Antibody Fv design against a Bradyrhizobium DUF892 family protein

The binder covered a mostly helical surface of a DUF892 family protein from Bradyrhizobium, where hydrophobic side chains lay alongside a tyrosine and several charged residues. All structures were computed, and whether a mutation strengthened, weakened or preserved binding was likewise calculated rather than measured.

Target sequence: MLIQAEKDVVEQMLSSLAISLLQNRVAPSYEQVMHHFGLACERAGLIATEEVAVRILKRVSSEINEAQSVLEFIGRGADLLH

Starting Fv: VH: QVQLQESGPGLVKPSETLSLTCTVSGGSISSGGYYWGWIRQPPGKGLEWIGSINSSGTTYYNPSLKSRVTISVDTSKNQFSLKMNSMTAADTAVYYCARAETDYLLLFSVPLSMAIDYWGQGTLVTVSS VL: QSALTQPPSVSGAPGQRVAISCTGSSANVAAQDDVHWYQQLPRTAPKLLIYGNDKRPSGVPDRFSGSQSGTSASLVITGLQPEDEADYFCQSLRIMKATLVFGTGTKVTVL

Backbone model:
């Protein structure tokens, strides 16, 4: 299960990825996703290890897969920003 | 049923370039969700991943080999290829091509898991003068 | 080069249980999730034996089982058979580098 700091990273990742899709209209690159992950971990006070990456990115993937459309995903990301 | 077959020379001289091709049958390289990879095994030793490529041309390489390796895909021929420069005796190995089923984050850009579900038969490449 | 550490060899008599560990040496190589196992019979290509830590592809007998705990994964063979004599490799993905990492390999000998 995720601790609170890890939940915060998941929320930040979802927001950052949704904004990136909205602004760029293309899927973010691997390097862009890892950059967002590194920044979100830094803000949450987590060290970005493979163990942390496994938990967080798999949860982010689960949240994205539950969305039925790109618009729903962007909407979830916008809600997390407030 | 997917089958993979390596082709290329079995003997390479030191300092020359290895060039191998993997022909895919029973499936399409253009299908999403897969990476197509090269793995090698020196005689009597373990497995070493060389690199992988997806149908869009996105590549990842073993950092220890990256400076001398190029992997490419030709979707029209349903093939992918390995080139490895500056071969030495330490590069003598059985070379396998492989398919990895990949679980992705977002639109195929971030692999989260790669499980190799099909292996070629392997081809021995000997580096000798 | 990062590797997953496995014992070089294990052995057992027919019918016995053997276990093979697969351990990451640092936070950059974690056997935490999605560890896959391959069986390599003598003079053949490897074959997928276990995927996603504990799942068996069709055709793999249920005497092969996988598990994961903490930073280590384990392959267990119960009811050891002569045909199980092979090399076994674990493998994971370094998600932050998109690189495949294999274990050092374990030879199983049936006595």
């Amino acid at each position: 299960m995720l601790i609170q700091a890890e939940k915060d990273v998941v929320e930040q990742m979802l927001s950052s990825l949704a904004i990136s899709l909205l602004q760029n209209r293309v899927a973010p690159s691997y390097e862009q996703v890892m950059h967002h992950f590194g920044l979100a971990c830094e803000r949450a006070g987590l060290i970005a290890t493979e163990e942390v990456a496994v938990r967080i990115l798999k949860r982010v993937s689960s949240e994205i897969n539950e969305a039925q459309s790109v618009l729903e995903f962007i909407g979830r990301g916008a809600d997390l920003l407030h | 049923q997917v089958q993979l077959q390596e082709s290329g020379p079995g003997l390479v001289k030191p300092s020359e370039t290895l060039s191998l091709t993997c022909t895919v049958s029973g499936g399409s390289i253009s299908s999403g969700g897969y990476y197509w990879g090269w793995i090698r095994q020196p005689p009597g030793k373990g497995l070493e991943w060389i690199g992988s490529i997806n149908s869009s041309g996105t590549t990842y390489y073993n950092p220890s080999l990256k400076s001398r390796v190029t992997i490419s895909v030709d979707t029209s021929k349903n093939q992918f290829s390995l080139k490895m420069n500056s071969m030495t005796a330490a590069d003598t190995a059985v070379y396998y091509c492989a398919r990895a089923e990949t679980d992705y984050l977002l639109l195929f850009s971030v692999p989260l898991s790669m499980a190799i579900d099909y292996w070629g038969q392997g081809t021995l490449v000997t580096v000798s003068s | 080069q990062s590797a997953l550490t496995q014992p070089p060899s294990v052995s057992g008599a027919p019918g016995q249980r053997v276990a093979i560990s697969c351990t990451g040496s640092s936070a950059n190589v974690a056997a935490q999730d999605d560890v896959h196992w391959y069986q390599q019979l003598p003079r053949t290509a490897p074959k997928l034996l276990i995927y996603g830590n504990d799942k068996r592809p069709s055709g793999v007998p249920d005497r092969f089982s996988g598990s994961q705990s903490g930073t280590s994964a384990s392959l267990v063979i119960t009811g050891l058979q002569p045909e199980d004599e092979a090399d076994y490799f674990c493998q994971s993905l370094r998600i932050m580098k998109a690189t495949l990492v294999f274990g050092t390999g374990t030879k199983v000998t049936v006595l």

Binder residues carry H: for the heavy chain or L: for the light, and target residues have no prefix. Numbering is sequential along each chain, with no antibody scheme applied. Initially, CDR-H3 lay against Y30, V33, V60, S61 and I64, while CDR-L3 bridged Y30 and the region around E50.

1. Flagging L to I at position H:105, L to K at H:107 and S to R at H:109: predicted to bind more loosely than the starting design, which remained the current lead. H:L105 had rested against V60, S61 and I64, H:L107 had grazed L21 and A27, and H:S109 had lacked a stable partner. The mutant could not be placed reliably. Added positive charge may have suited this greasy patch poorly.

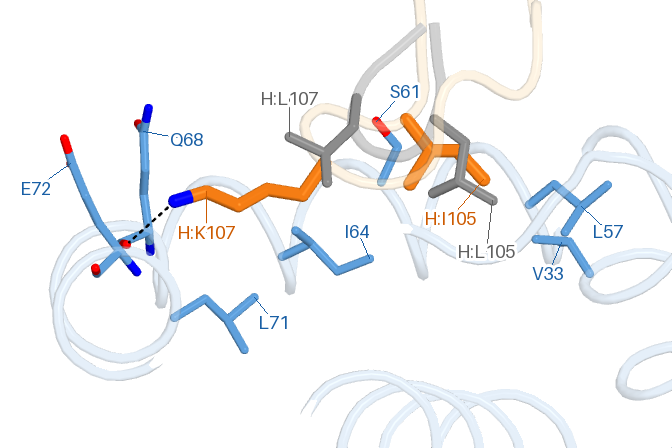
L to I at H:105 and L to K at H:107 near S61 and I64, with old side chains gray, new ones orange and target residues blue. These views use one predicted model apiece and draw its polar contacts as dashes; only those that persist from model to model count as bonds in the text.

2. Changing A to H at position L:27, R to S at L:94 and A to T at L:98 left the Fv a weaker predicted binder. The alanines had sat against T49 and Y30 respectively, their backbones hydrogen bonding to E50 and Y30, while L:R94 had only brushed E50. Larger side chains may have crowded the alanine sites, but no dependable complex emerged to show it.

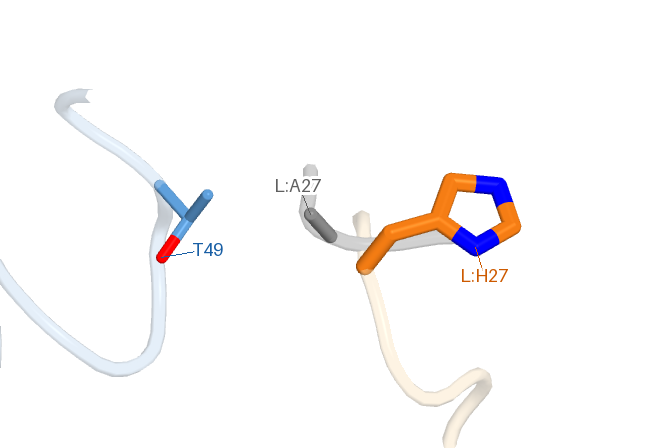
A to H at L:27, beside T49.

3. The predicted affinity class for S to V at position H:109 was essentially unaltered, and the mutation was not kept. Serine had made no lasting contact, and valine merely skimmed P28 and Y30. Neighboring H:V110 gained packing against M34, without evident benefit.

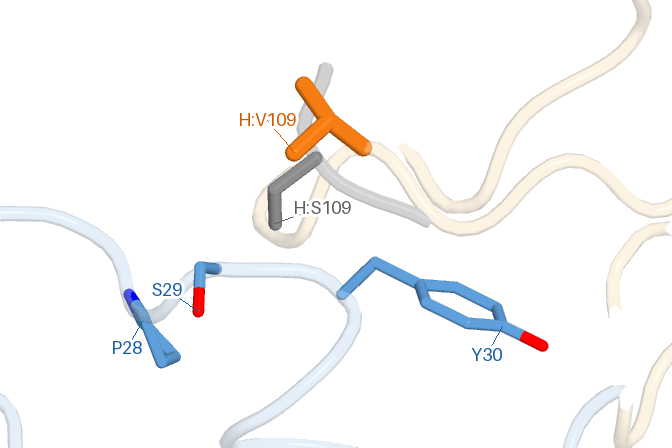
S to V at H:109, with P28, S29 and Y30.

4. The computed effect of L to A at position H:106 and I to V at L:95 on binding was favorable, and this design became the current lead. H:A106 still met I64, and L:V95 retained both the V54 packing and the backbone hydrogen bonds to Y30 and E50. These unchanged contacts did not explain the gain.

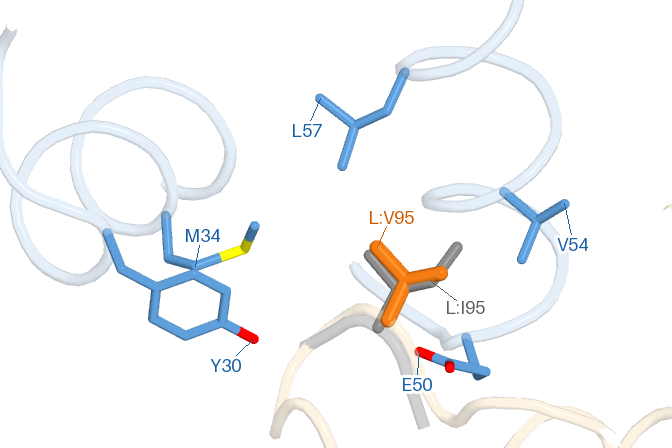
I to V at L:95, among Y30, E50 and V54.

5. Note on Y to T at position H:60, A to L at H:106 and A to P at L:98: predicted affinity stayed about the same, and none was retained. H:60 lost its faint touch on Y30, while H:106 kept I64. Proline, which has no amide hydrogen, still leaned on Y30 but gave up the backbone hydrogen bond. Elsewhere, new contacts from L:Q32 to R55 and K58 may have offset losses at L:A27 and H:F108.

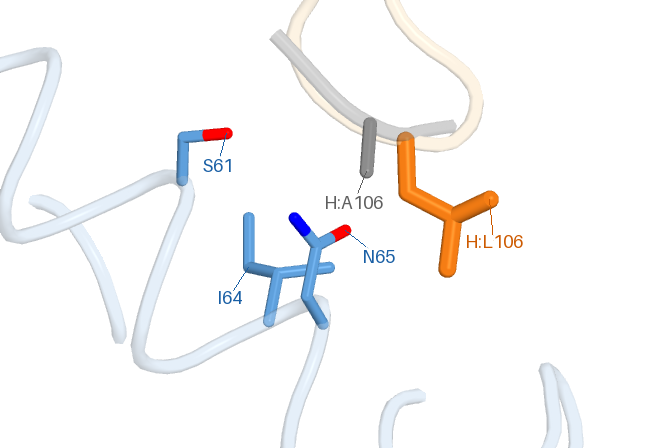
A to L at H:106, with S61, I64 and N65.

6. Flagging F to L at position H:108: predicted to be looser than the current lead. The phenylalanine had nestled among L17, L21, A27, P28, I64 and F73, whereas leucine reached only V33 and I64. Contacts from H:L105 to V60 and from L:A27 to T49 and E50 also disappeared. This single mutation suggested that the pocket needed the ring's size as well as its hydrophobicity.

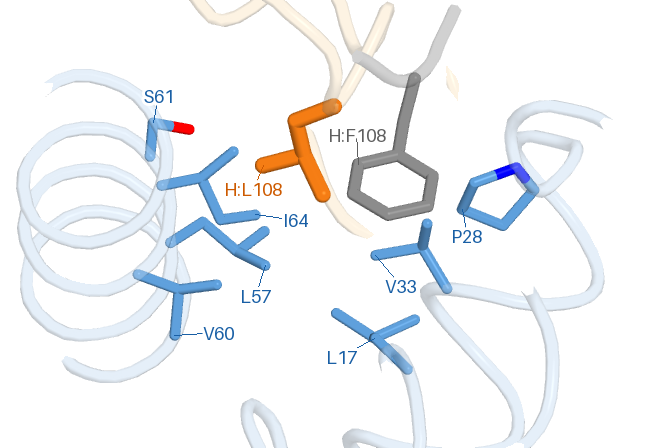
F to L at H:108, among L17, P28, V33 and I64.

7. Changing L to A at position H:107, V to Y at H:110 and A to P at L:98 left a weaker binder in the prediction. H:L107 had lain against I64 and V70, and H:V110 against Y30 and V33; the mutant's placement was uncertain. Because the proline had been tolerated in round 5, lost leucine packing or an oversized tyrosine seemed likelier causes.

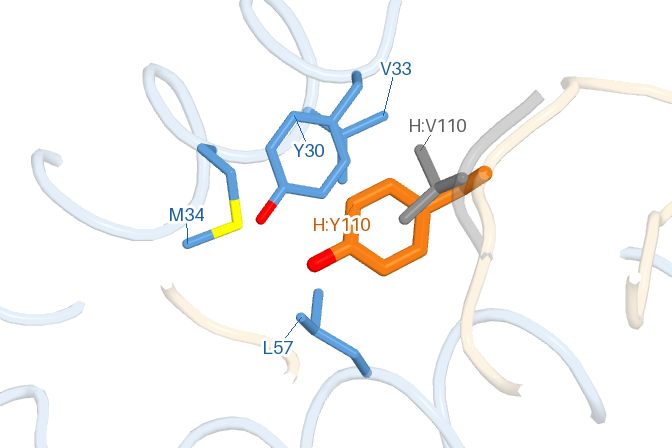
V to Y at H:110, with Y30, V33 and M34.

8. The predicted affinity class for A to S at position H:106 with M to N at L:96 was severely compromised. H:A106 had touched I64, and L:M96 had reached among F37, A48, T49, E50 and A53. No trustworthy binding geometry remained. A short, polar asparagine would plausibly fill that pocket badly, although the serine's share could not be separated.

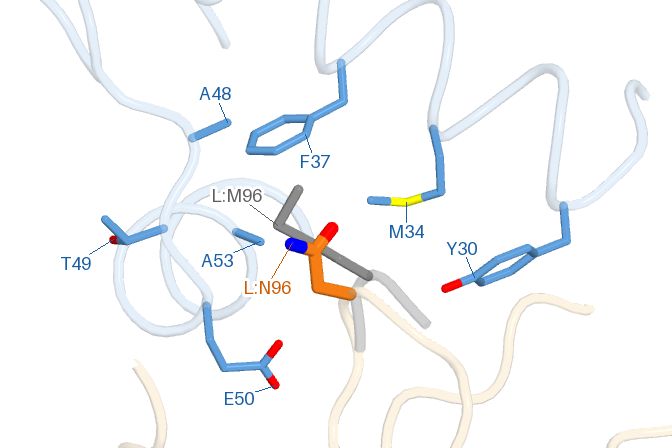
M to N at L:96, among F37, A48, T49 and A53.

9. The effect of K to S at position L:97 on modelled binding was favorable, and serine entered the current lead. Both residues hydrogen bonded to Y30 through the backbone, so that contact did not require lysine. Elsewhere, L:N28 lost a hydrogen bond to E50 and L:D33 its packing against K58. Shedding a flexible, charged side chain may have helped, but the contacts offered no clear reason.

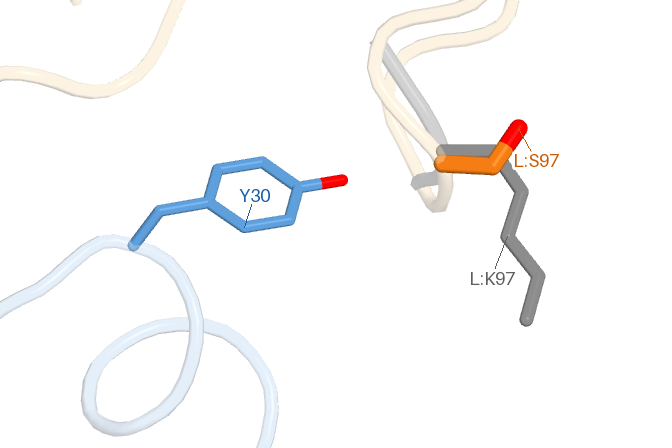
K to S at L:97, beside Y30.

10. Note on V to W at position L:95 and A to I at L:98: together they greatly weakened predicted affinity. L:V95 had fitted against V54 and L:A98 against Y30, both close enough to hydrogen bond to the target through their backbones. The mutant found no convincing position, perhaps because the added bulk held CDR-L3 off the surface.

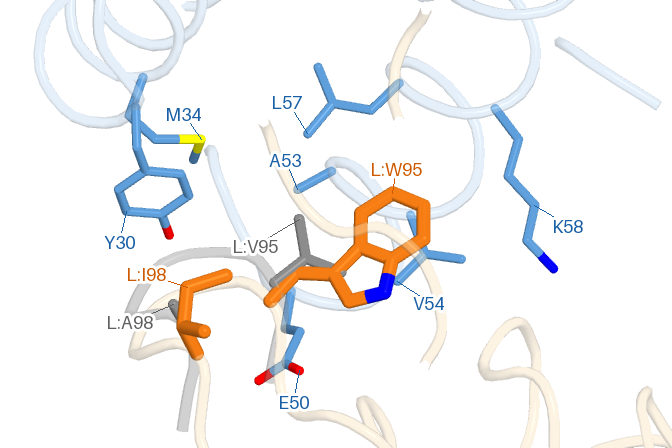
V to W at L:95 and A to I at L:98, with Y30, E50 and V54.

11. Flagging L to M at position H:112 and V to S at L:95: expected to be far looser than the current lead. The original residues had made hydrophobic contacts with L57 and V54 respectively, about a helical turn apart. The new complex was too uncertain to interpret. Serine probably covered V54 poorly, though the methionine may also have contributed.

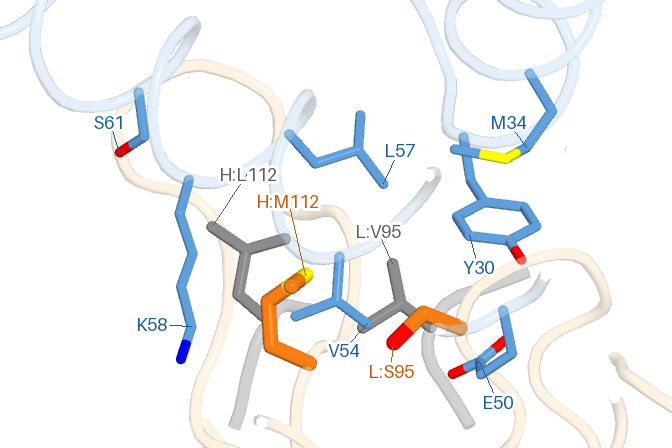
V to S at L:95 and L to M at H:112, near V54, L57 and K58.

12. Changing Q to G at position L:32 and V to I at L:95 left the Fv a stronger predicted binder, and both passed into the current lead. The glutamine had held no consistent contact, whereas glycine formed a backbone hydrogen bond to K58. The restored isoleucine kept valine's partners, and H:A106 lost a backbone hydrogen bond to S61. Glycine may have let CDR-L1 approach more closely, but it was not tested alone.

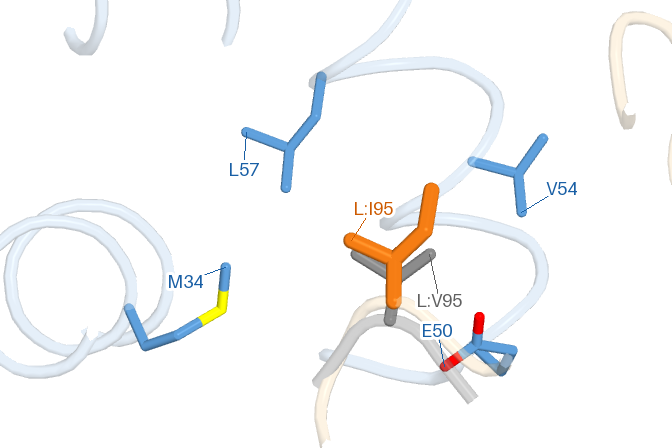
V to I at L:95, with M34, E50, V54 and L57.

13. The computed affinity class for L to F at position H:105 with A to G at L:30 was compromised. Phenylalanine kept V60 and S61 and added L17, V33 and L57. Glycine surrendered the alanine's packing against E51 and V54, while L:A31 picked up E50 and E51. The ring may have crowded its site despite touching more of it, or glycine may have made CDR-L1 too flexible.

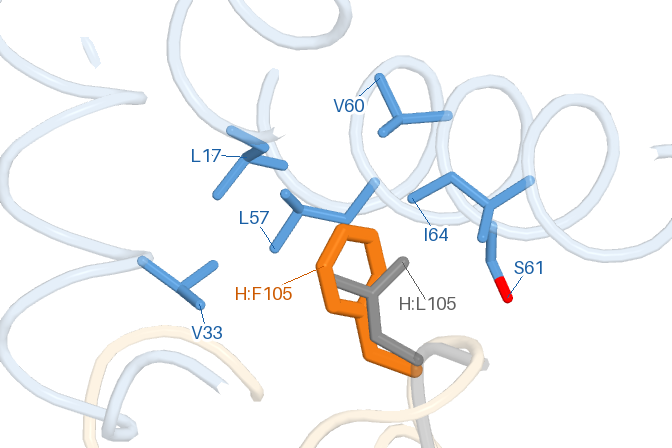
L to F at H:105, among L17, V33, L57 and V60.

14. The predicted effect of L to F at position H:112 and I to M at L:95 on binding was detrimental. Methionine preserved the isoleucine's contacts and added L57, but phenylalanine lost the leucine's glancing contact with L57, K58 and S61. CDR-H3 appeared to shift: H:L105 traded V60 for L57 and K58, H:A106 traded I64 for a hydrogen bond to S61, and H:F108 left A27.

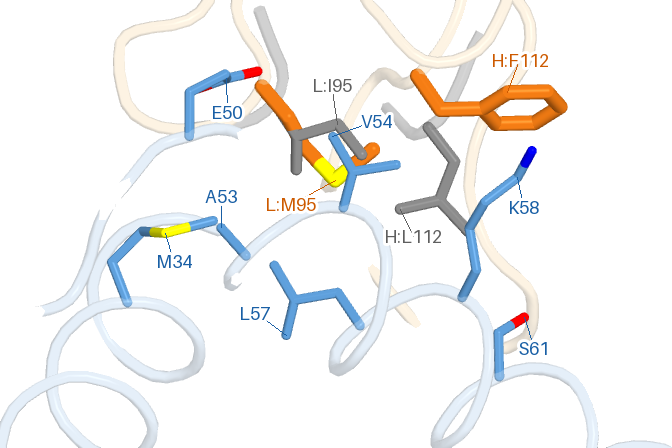
I to M at L:95 and L to F at H:112, with V54, L57 and K58.

15. Note on L to I at position H:112: it sharply weakened predicted affinity. Leucine had only grazed L57, K58 and S61, and isoleucine still grazed K58 and S61. So small a difference did not explain so large a drop. Branching nearer the backbone may have disturbed the shape of CDR-H3.

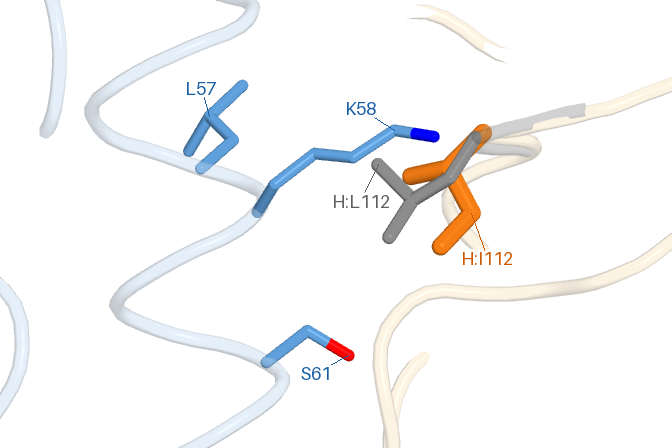
L to I at H:112, beside L57, K58 and S61.

16. Flagging F to H at position H:108 and S to R at H:109: computed to be looser than the current lead. Phenylalanine had packed against L17, A27, P28 and I64, but histidine made only marginal contact with A27 and I64. Arginine, like serine, scarcely reached Y30. As in round 6, a poorly filled hydrophobic pocket was the likelier cause.

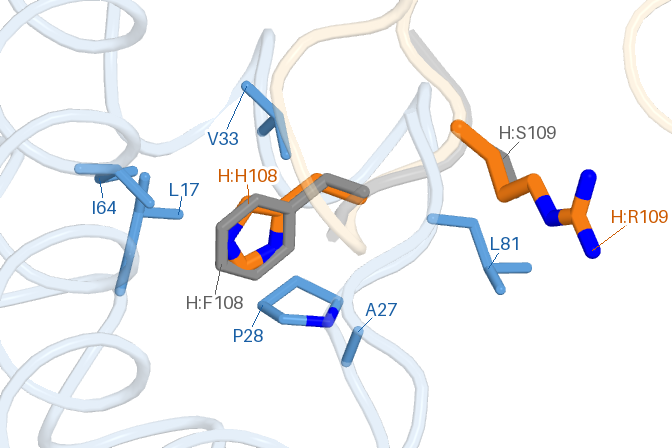
F to H at H:108 and S to R at H:109, with L17, A27, P28 and I64.

17. Changing S to T at position H:31, A to V at L:30 and R to I at L:94 left an about equally good predicted binder, so the current lead stood. H:31 had no regular partner in either form, and isoleucine lay against E50 as arginine had. L:30 lost E51 and V54, perhaps compensated by L:V29 settling against E51.

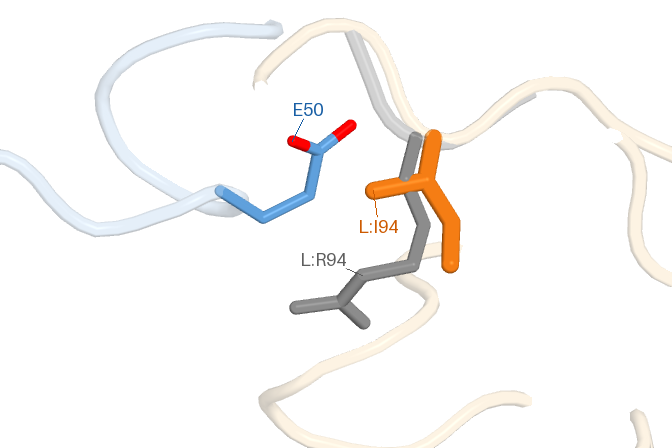
R to I at L:94, beside E50.

18. The predicted affinity class for Y to R at position H:60, D to S at L:54 and R to I at L:94 was improved, and all were kept. H:R60 preserved the packing against Y30 and added a salt bridge to E31. L:54 had no stable contact before or after, and L:I94 only brushed E50. Elsewhere, H:L105 gained L57, H:A106 regained its S61 hydrogen bond and L:D33 met E50, while L:M96 lost T49. The salt bridge was a plausible cause, though no variant isolated it.

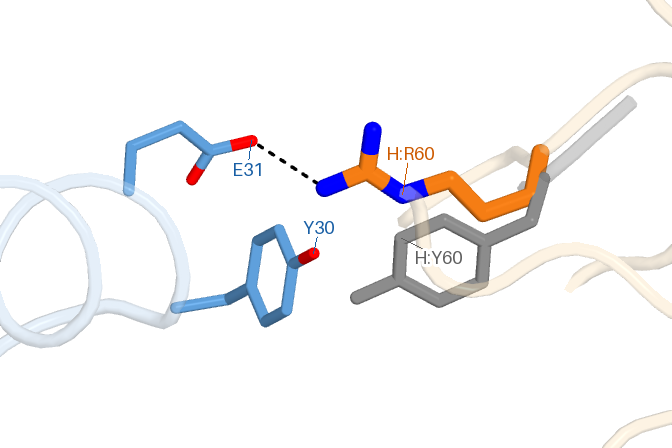
Y to R at H:60, with Y30 and E31.

The round 18 design was the best overall, with a confidently modelled interface and far better predicted binding than the start. Its retained substitutions were H:R60, H:A106, L:G32, L:S54, L:I94 and L:S97.

Final Fv: VH: QVQLQESGPGLVKPSETLSLTCTVSGGSISSGGYYWGWIRQPPGKGLEWIGSINSSGTTRYNPSLKSRVTISVDTSKNQFSLKMNSMTAADTAVYYCARAETDYLALFSVPLSMAIDYWGQGTLVTVSS VL: QSALTQPPSVSGAPGQRVAISCTGSSANVAAGDDVHWYQQLPRTAPKLLIYGNSKRPSGVPDRFSGSQSGTSASLVITGLQPEDEADYFCQSLIIMSATLVFGTGTKVTVL

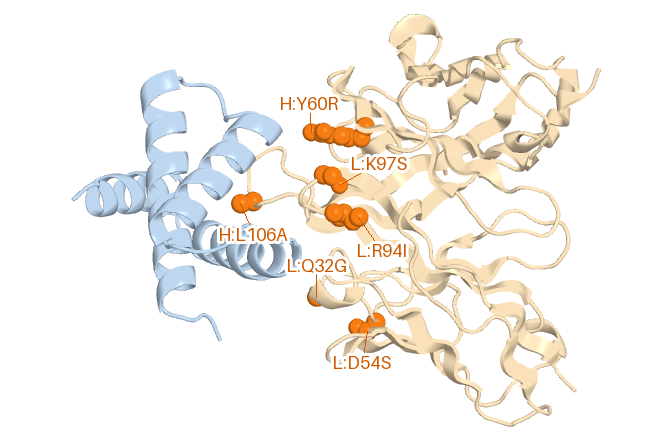
The whole final complex, with the target pale blue, the binder pale orange and side chains that differ from the start as orange spheres.

The predictions favored a binder with a hydrophobic anchor in each chain: a large nonpolar ring at H:108 among L17, L21, P28, I64 and F73, and methionine at L:96 against M34, F37, A48 and A53. Around these they favored moderate aliphatic side chains, with leucine at H:105, H:107 and H:112, valine at H:110, and isoleucine or valine at L:95. The CDR-L3 backbone supplied hydrogen bonds to Y30 and E50, with small residues preferred at L:97 and L:98. Complementary charges paired L:D34 with K58 and H:R60 with E31.

The predictions disfavored smaller or more polar anchors and very bulky or polar residues at L:95, although much of that evidence came from combined mutations. Every design that replaced H:L112 was also predicted to bind worse, so sparse contact with the target did not make a position safe to change.